# Mutations in a nanobody against ribosome hibernation promoting factor

The target is ribosome hibernation promoting factor from Pseudomonadota.

Target sequence: MQLSITGQQLEVTDSLRGYITEKMDRIERHFDHMVNAHFVLHVQKQIHEAEATLNAPGATIHANAKSGQMYAAIDTLIDKLDAQVRKYKEKQVDHHRSEGGMSANIEPLIESQEEA

Starting nanobody, numbered sequentially: AVQLQASGGGFVQPGGSLRLSCAASGFTDSTSVSGWFRQAPGKEREFVSAIIWSNGLTYYADSVKGRFTISRDNSKNTVYLQMNSLRAEDTATYYCARIDGDTSVFLGVADEYDVWGQGTQVTVSS

Modelled complex:
């Protein structure tokens, strides 16, 4: 999996980079089909925002979180990403192997209460 | 409350270009994602493109990558879709949509989007 981290009006320190990398390693242990992940860290007026987009076969996950401290924003973001990865895994177990939704085509099961 | 107005649709020959606009009124500070979807008669609404407001990153369906470009103008609270090299299969009603606030979503899933504009018709025919 390719991982990139960008800061907007903020220096991405080795400490922040290491923290995100360690947390993403944990998620990747549960799910090894991720193609890439892009994190963007931003600070404006003492509001710390962390956001990420994860790309996987047939899905693109986006999440964000805000806090008064960047590590707290990252923690919340990672929890959101982990939850979405778990939802993605559940849908993938129910799919036929021959189905080839490769682009941004959307998992129909995410929109259905019946889990089609 | 935010309202979205899509415009710029029309009739165009194959290979032609159109630029769609999506203006927002009732501004909110917390826009996270803007997106374009399209729906042809008898088909499901499909994802076209999205832009992340805070960082400017863009995403495209494979069928339009390299031909369509999404962009934004923060000063006008407006999102654009430049459509080049149009084909007959691009004929559809195009909808803009957005997600506000803190979110955790699948970008290409229409039900994830909170606010929708009225559609604008794009027809590509010789």
């Amino acid at each position: 999996m390719q991982l990139s981290i960008t800061g907007q009006q903020l220096e991405v320190t080795d400490s922040l980079r290491g923290y995100i990398t360690e947390k993403m390693d944990r998620i990747e242990r549960h799910f090894d089909h991720m193609v890439n992940a892009h994190f963007v860290l931003h600070v404006q007026k003492q509001i710390h925002e962390a956001e990420a987009t994860l790309n996987a076969p047939g899905a693109t996950i986006h999440a964000n979180a805000k806090s008064g401290q960047m590590y707290a924003a990252i923690d919340t973001l990672i929890d959101k990403l982990d939850a979405q990865v778990r939802k993605y895994k559940e849908k993938q177990v129910d799919h036929h192997r021959s189905e080839g939704g490769m682009s941004a085509n959307i998992e129909p099961l995410i929109e259905s209460q019946e889990e089609a | 409350a935010v309202q979205l107005q899509a415009s710029g649709g029309g009739f165009v020959q194959p290979g032609g270009s159109l630029r769609l606009s999506c203006a927002a009124s009732g501004f909110t500070d917390s826009t996270s994602v803007s997106g374009w979807f399209r729906q042809a008669p008898g088909k499901e609404r499909e994802f076209v493109s999205a832009i992340i407001w805070s960082n400017g990153l863009t995403y495209y369906a494979d069928s339009v990558k390299g031909r369509f470009t999404i962009s934004r103008d923060n000063s006008k609270n407006t999102v654009y879709l430049q459509m080049n090299s149009l084909r007959a299969e691009d004929t559809a009603t195009y909808y803009c949509a957005r997600i506000d606030g803190d979110t955790s979503v699948f970008l290409g899933v229409a039900d994830e989007y909170d606010v929708w504009g009225q559609g604008t018709q794009v027809t590509v025919s010789s």

All structures and binding changes are computed predictions, not measurements.

## Round 1: Thr103Ser, Val105Ala, Phe106Glu

In the binder's CDR3, Thr103 and Val105 pair with the backbone of target Asn64 and His62, while Phe106 lies against target Ala59, Ile61, Gln84, Lys87 and Tyr88. Against the starting design, the variant has a large predicted advantage and becomes the working design.

The pose shifts but the backbone pairing survives. Glu106 still touches Tyr88 and forms a salt bridge with target Lys91. This charge pair may drive the gain, although the three mutations cannot be separated.

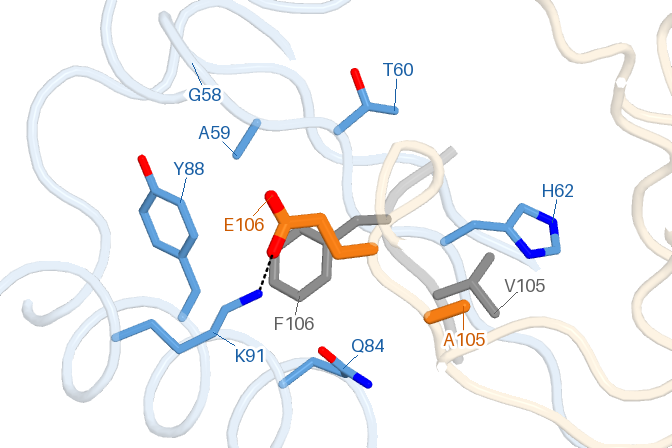
Phe106Glu and Val105Ala near target His62, Tyr88 and Lys91, with old side chains gray, new ones orange and target residues blue. Only one of the repeated predictions is pictured each time, with dashes for its possible hydrogen bonds; some don't hold up in repeat predictions, and the text doesn't count them.

## Round 2: Ser32Arg, Asp100Glu

Ser32 in CDR1 hydrogen-bonds to target Asn64; Asp100 in CDR3 has no stable contact. The variant is predicted to bind more avidly than the working design, and both mutations are kept.

Arg32 reaches target Glu49 and rests on His62 and Asn64, while Glu100 stays unengaged. The new salt bridge and packing plausibly outweigh repulsion from nearby target Lys66.

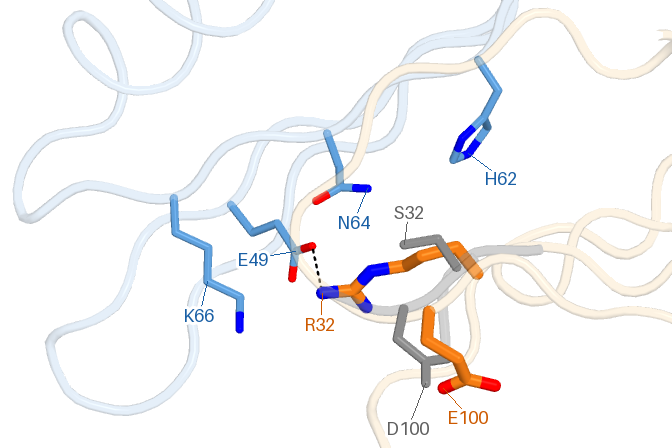
Ser32Arg and Asp100Glu with target Glu49, His62, Asn64 and Lys66.

## Round 3: Ser104Val, Ala105Ile

Binder Ser104 touches target Lys80 and bonds through its backbone to Gln84; Ala105 pairs with target His62. Predicted binding of the mutant is greatly diminished.

Val104 contacts target Ala63, Lys80 and Gln84, but the hydrogen bond disappears and the pose moves. A branched side chain may fit poorly beside this helix.

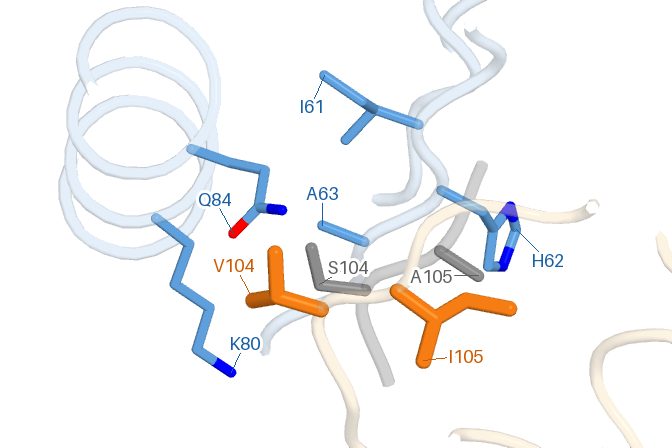
Ser104Val and Ala105Ile with target His62, Ala63, Lys80 and Gln84.

## Round 4: Arg32Ser, Asn55Gly, Gly101Asn

Binder Arg32 bridges to target Glu49, binder Asn55 grazes target His38 and Val40, and the Gly101 backbone bonds to target Asn64. The computed outcome is a large loss of binding.

In a shifted pose, Ser32 bonds to Asn64, while Gly55 and Asn101 only brush the target. Losing the salt bridge and the backbone bond probably contributes.

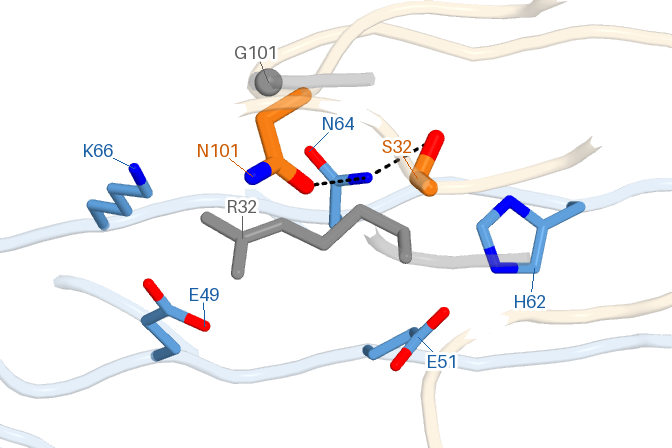
Arg32Ser and Gly101Asn with target Glu49, His62 and Asn64.

## Round 5: Arg32Ser, Leu57Arg, Glu106Asp

Binder Arg32 and Glu106 form salt bridges, and Leu57 in CDR2 rests against target His38 and Gln113. The predicted effect on binding is unfavorable.

Both bridges vanish, and Arg57 scarcely reaches His38. Asp106 lies against target Ala59, perhaps too short to reach Lys91.

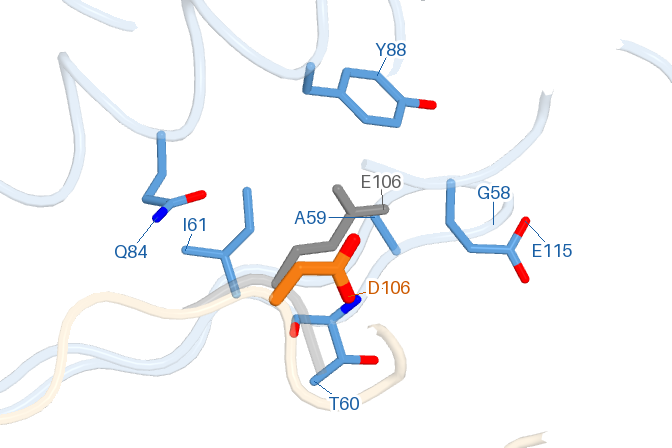
Glu106Asp with target Ala59, Gln84 and Tyr88.

## Round 6: Leu57Ile, Ser103Ile

Binder Leu57 contacts target His38 and Gln113, and Ser103 bonds to target Asn64 through both backbone and side chain. The predicted advantage lies with the working design.

Ile57 retains only His38. Ile103 keeps the backbone pairing and meets target His62, which binder Arg32 leaves. The added packing may not repay the lost hydroxyl bond.

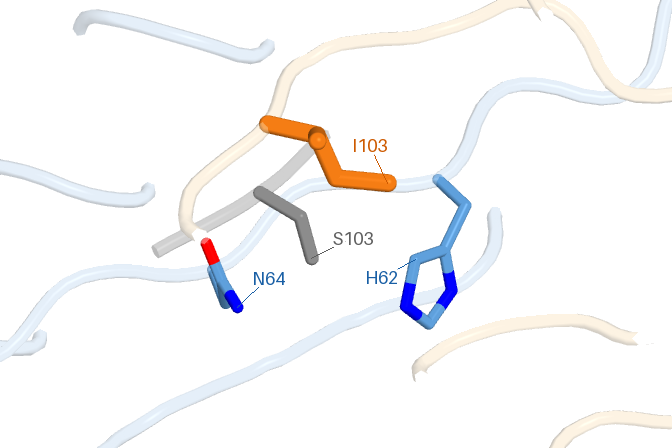
Ser103Ile with target His62 and Asn64.

## Round 7: Arg32Phe, Ser104Gly, Leu107Ile

Binder Arg32 pairs with target Glu49, Ser104 touches target Lys80, and Leu107 lies along target Thr60 and His62. The variant is expected to bind far less avidly than the working design.

Ile107 preserves the leucine's contacts as the pose shifts. Phe32 touches His62 but cannot form a salt bridge, and Gly104 loses Lys80, making these two the likelier causes.

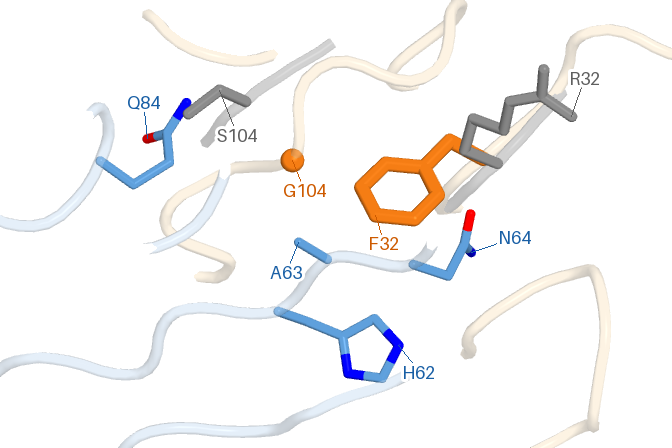
Arg32Phe and Ser104Gly with target His62, Asn64 and Gln84, the old binder overlaid on the new pose.

## Round 8: Arg32Ser, Ser103Thr, Ala105Val

These reversions affect binder Arg32, the partner of target Glu49, and two CDR3 residues paired with target Asn64 and His62. Modelled binding is sharply diminished.

Thr103 and Val105 maintain the backbone pairing, but Ser32 only grazes Asn64. The missing salt bridge and Ser103 side-chain bond could both matter.

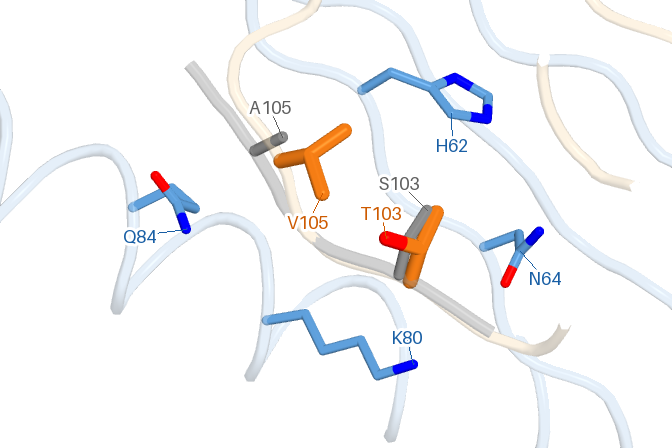
Ser103Thr and Ala105Val with target His62 and Asn64.

## Round 9: Ile99Val, Ala105Ile, Glu112Asp

In CDR3, Ile99 has no stable contact, Ala105 pairs with target His62, and Glu112 bridges to target Lys87. The predicted outcome is a gain in binding, and the variant becomes the working design.

Ile105 keeps the pairing, while neither Val99 nor Asp112 engages the target. Binder Ser103 trades a hydrogen bond to Asn64 for bonds to His62, so the loop may settle better; the mutated residues' own contacts do not explain the gain. That Ile105 is tolerated here casts suspicion on Val104 in round 3.

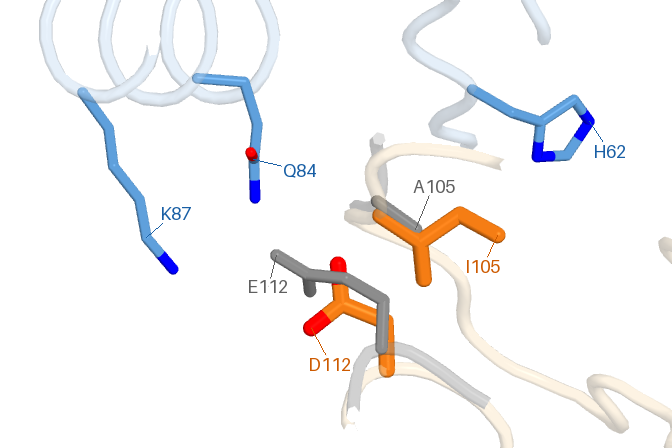
Ala105Ile and Glu112Asp with target His62, Gln84 and Lys87.

## Round 10: Leu57Arg, Ser104Trp, Ile105Asp

Binder Leu57, Ser104 and Ile105 contact target His38, Gln84 and His62, respectively. The predicted effect is strongly unfavorable.

The variant cannot be placed reliably on the target, so its contacts are unknown. Crowding by tryptophan or a charge within the paired strand might be responsible.

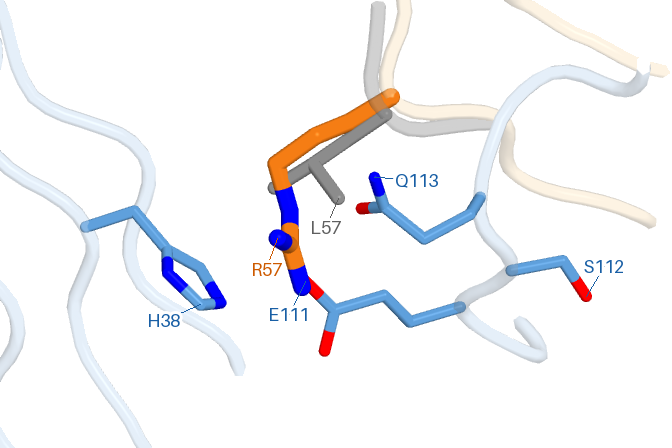
Leu57Arg with target His38 and Gln113, the variant overlaid on the earlier pose.

## Round 11: Ile52Leu, Asp102Ser

Ile52 in CDR2 rests on target His62, and Asp102 in CDR3 brushes target Asn64. The working design holds a large predicted advantage over this variant.

Leu52 adds contact with target Thr53, and Ser102 bonds to target Lys80. However, binder Tyr59 loses its packing against target Asn55, and Ser103 its bond to the His62 backbone. These changes hardly explain so large a drop.

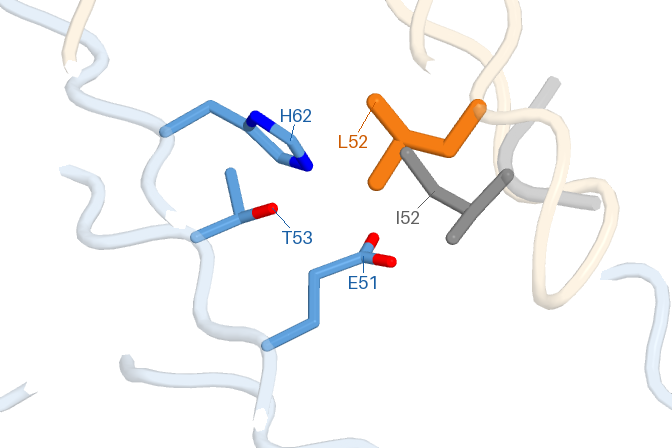
Ile52Leu with target Glu51, Thr53 and His62.

## Round 12: Arg32Ser, Val33Ile, Ser103Val

Binder Arg32 bridges to target Glu49, Val33 touches target His62, and Ser103 hydrogen-bonds to that histidine. The variant is predicted to bind much less avidly than the working design.

Ile33 and Val103 both contact His62 in a shifted pose, but the salt bridge and hydroxyl bonds are gone. Nonpolar contact seems a poor substitute.

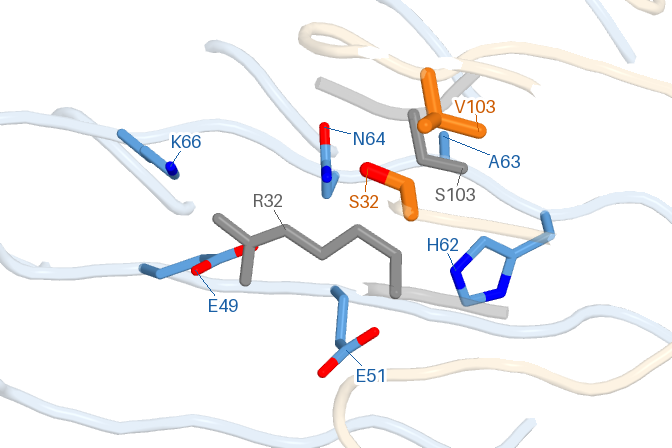
Ser103Val and Arg32Ser with target Glu49, His62 and Asn64.

## Round 13: Ile52Arg, Leu57Asp, Glu106Thr

Binder Ile52 and Leu57 lie against target His62 and His38, and Glu106 pairs with target Lys91. Computed binding is greatly diminished.

Arg52 bridges to target Glu51, Asp57 bonds to His38, and Thr106 bonds to target Gln84. The pose shifts, and these polar contacts may not offset the cost of shedding water and losing Lys91.

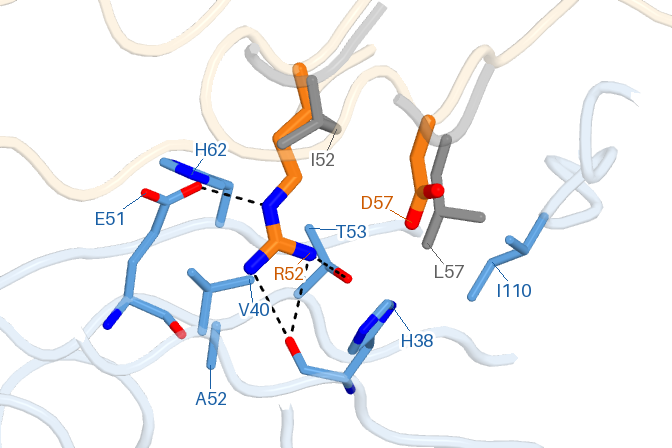
Ile52Arg and Leu57Asp with target His38, Glu51, Thr53 and His62.

## Round 14: Gly56Lys, Leu57Thr, Val109Trp

Binder Gly56 skims target Ser112 and Gln113, Leu57 contacts target His38, and Val109 grazes target Lys91. The predicted outcome is a loss of binding.

Trp109 covers target Lys87, Tyr88 and Lys91, while Lys56 makes little contact and Thr57 disengages. The pose moves and binder Gly101 and Ser103 lose hydrogen bonds, possibly outweighing the new packing.

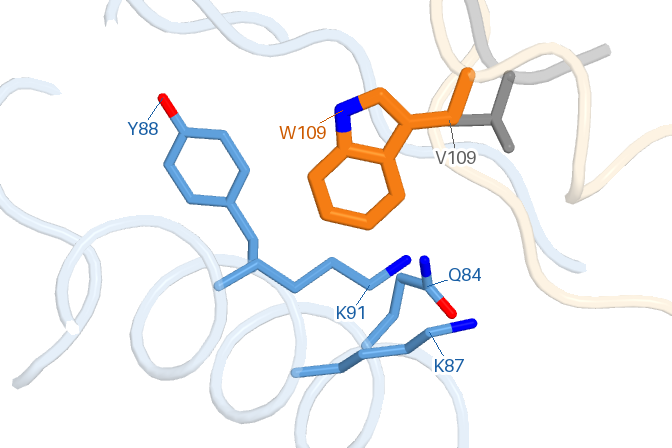
Val109Trp with target Lys87, Tyr88 and Lys91.

## Round 15: Asn55Gly, Ser103Val

Binder Asn55 rests on target Val40, and Ser103 bonds to target His62 and Asn64. The prediction for binding is strongly unfavorable.

Gly55 gives up Val40, and Val103 keeps its backbone bonds but loses His62. With Arg32 retained, this suggests that Asn55, Ser103 or both matter in their own right.

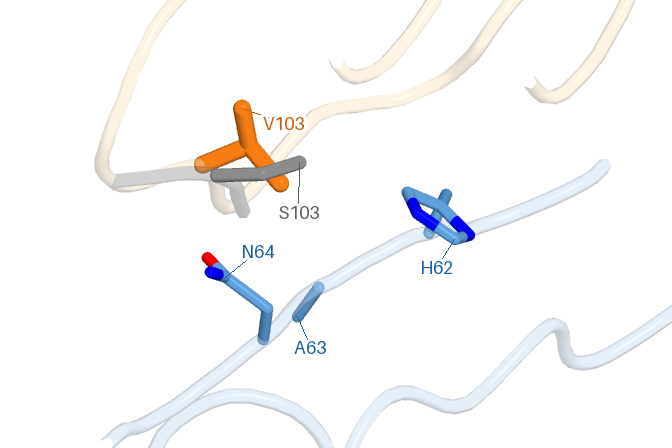
Ser103Val with target His62, Ala63 and Asn64.

## Round 16: Asn55Asp, Leu57Ser, Ile105Ala

Binder Asn55 and Leu57 cover target Val40 and His38, and Ile105 pairs with target His62. The comparison gives the working design a large predicted advantage.

No reliable pose emerges. Since Ala105 is tolerated in earlier rounds, the CDR2 mutations seem likelier causes, perhaps by reducing packing and placing an acid near target Glu51.

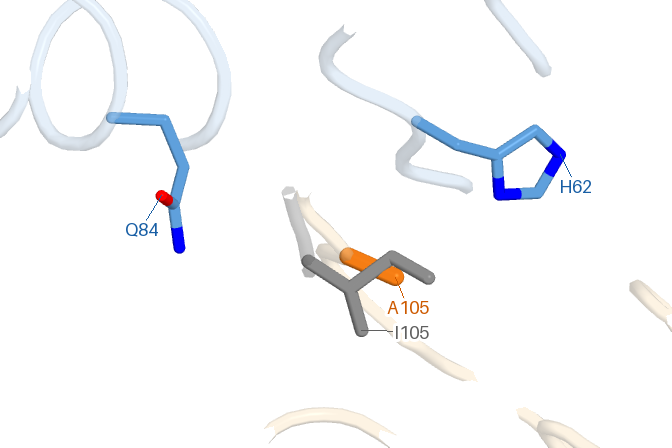
Ile105Ala with target His62 and Gln84, the variant overlaid on the earlier pose.

## Ser32Arg, Ile99Val, Asp100Glu, Thr103Ser, Val105Ile, Phe106Glu and Glu112Asp together

The best design combines rounds 1, 2 and 9. Its interface is confidently modelled, and it is predicted to bind far better than the starting nanobody.

Final sequence: AVQLQASGGGFVQPGGSLRLSCAASGFTDSTRVSGWFRQAPGKEREFVSAIIWSNGLTYYADSVKGRFTISRDNSKNTVYLQMNSLRAEDTATYYCARVEGDSSIELGVADDYDVWGQGTQVTVSS

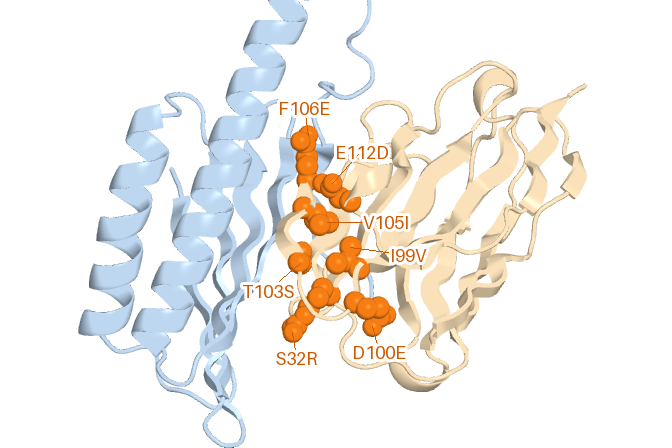
The final complex, with the target pale blue, the binder pale orange and side chains that differ from the start as orange spheres.

The predictions favor a CDR3 whose residues 103, 105 and 107 pair backbone to backbone with target Asn64, His62 and Thr60. Small, polar serines suit positions 103 and 104, while 105 accepts alanine or isoleucine. Long charged side chains flank this strand, with binder Arg32 reaching target Glu49 and binder Glu106 reaching target Lys91. In CDR2, Ile52, Asn55 and Leu57 are favored against target His62, Val40 and His38.

Because every round combines mutations, these preferences are inferred. The predictions argue against branched side chains at 103, bulk or glycine at 104, giving up either flanking salt bridge, and trading CDR2 packing for charge, even when new contacts appear.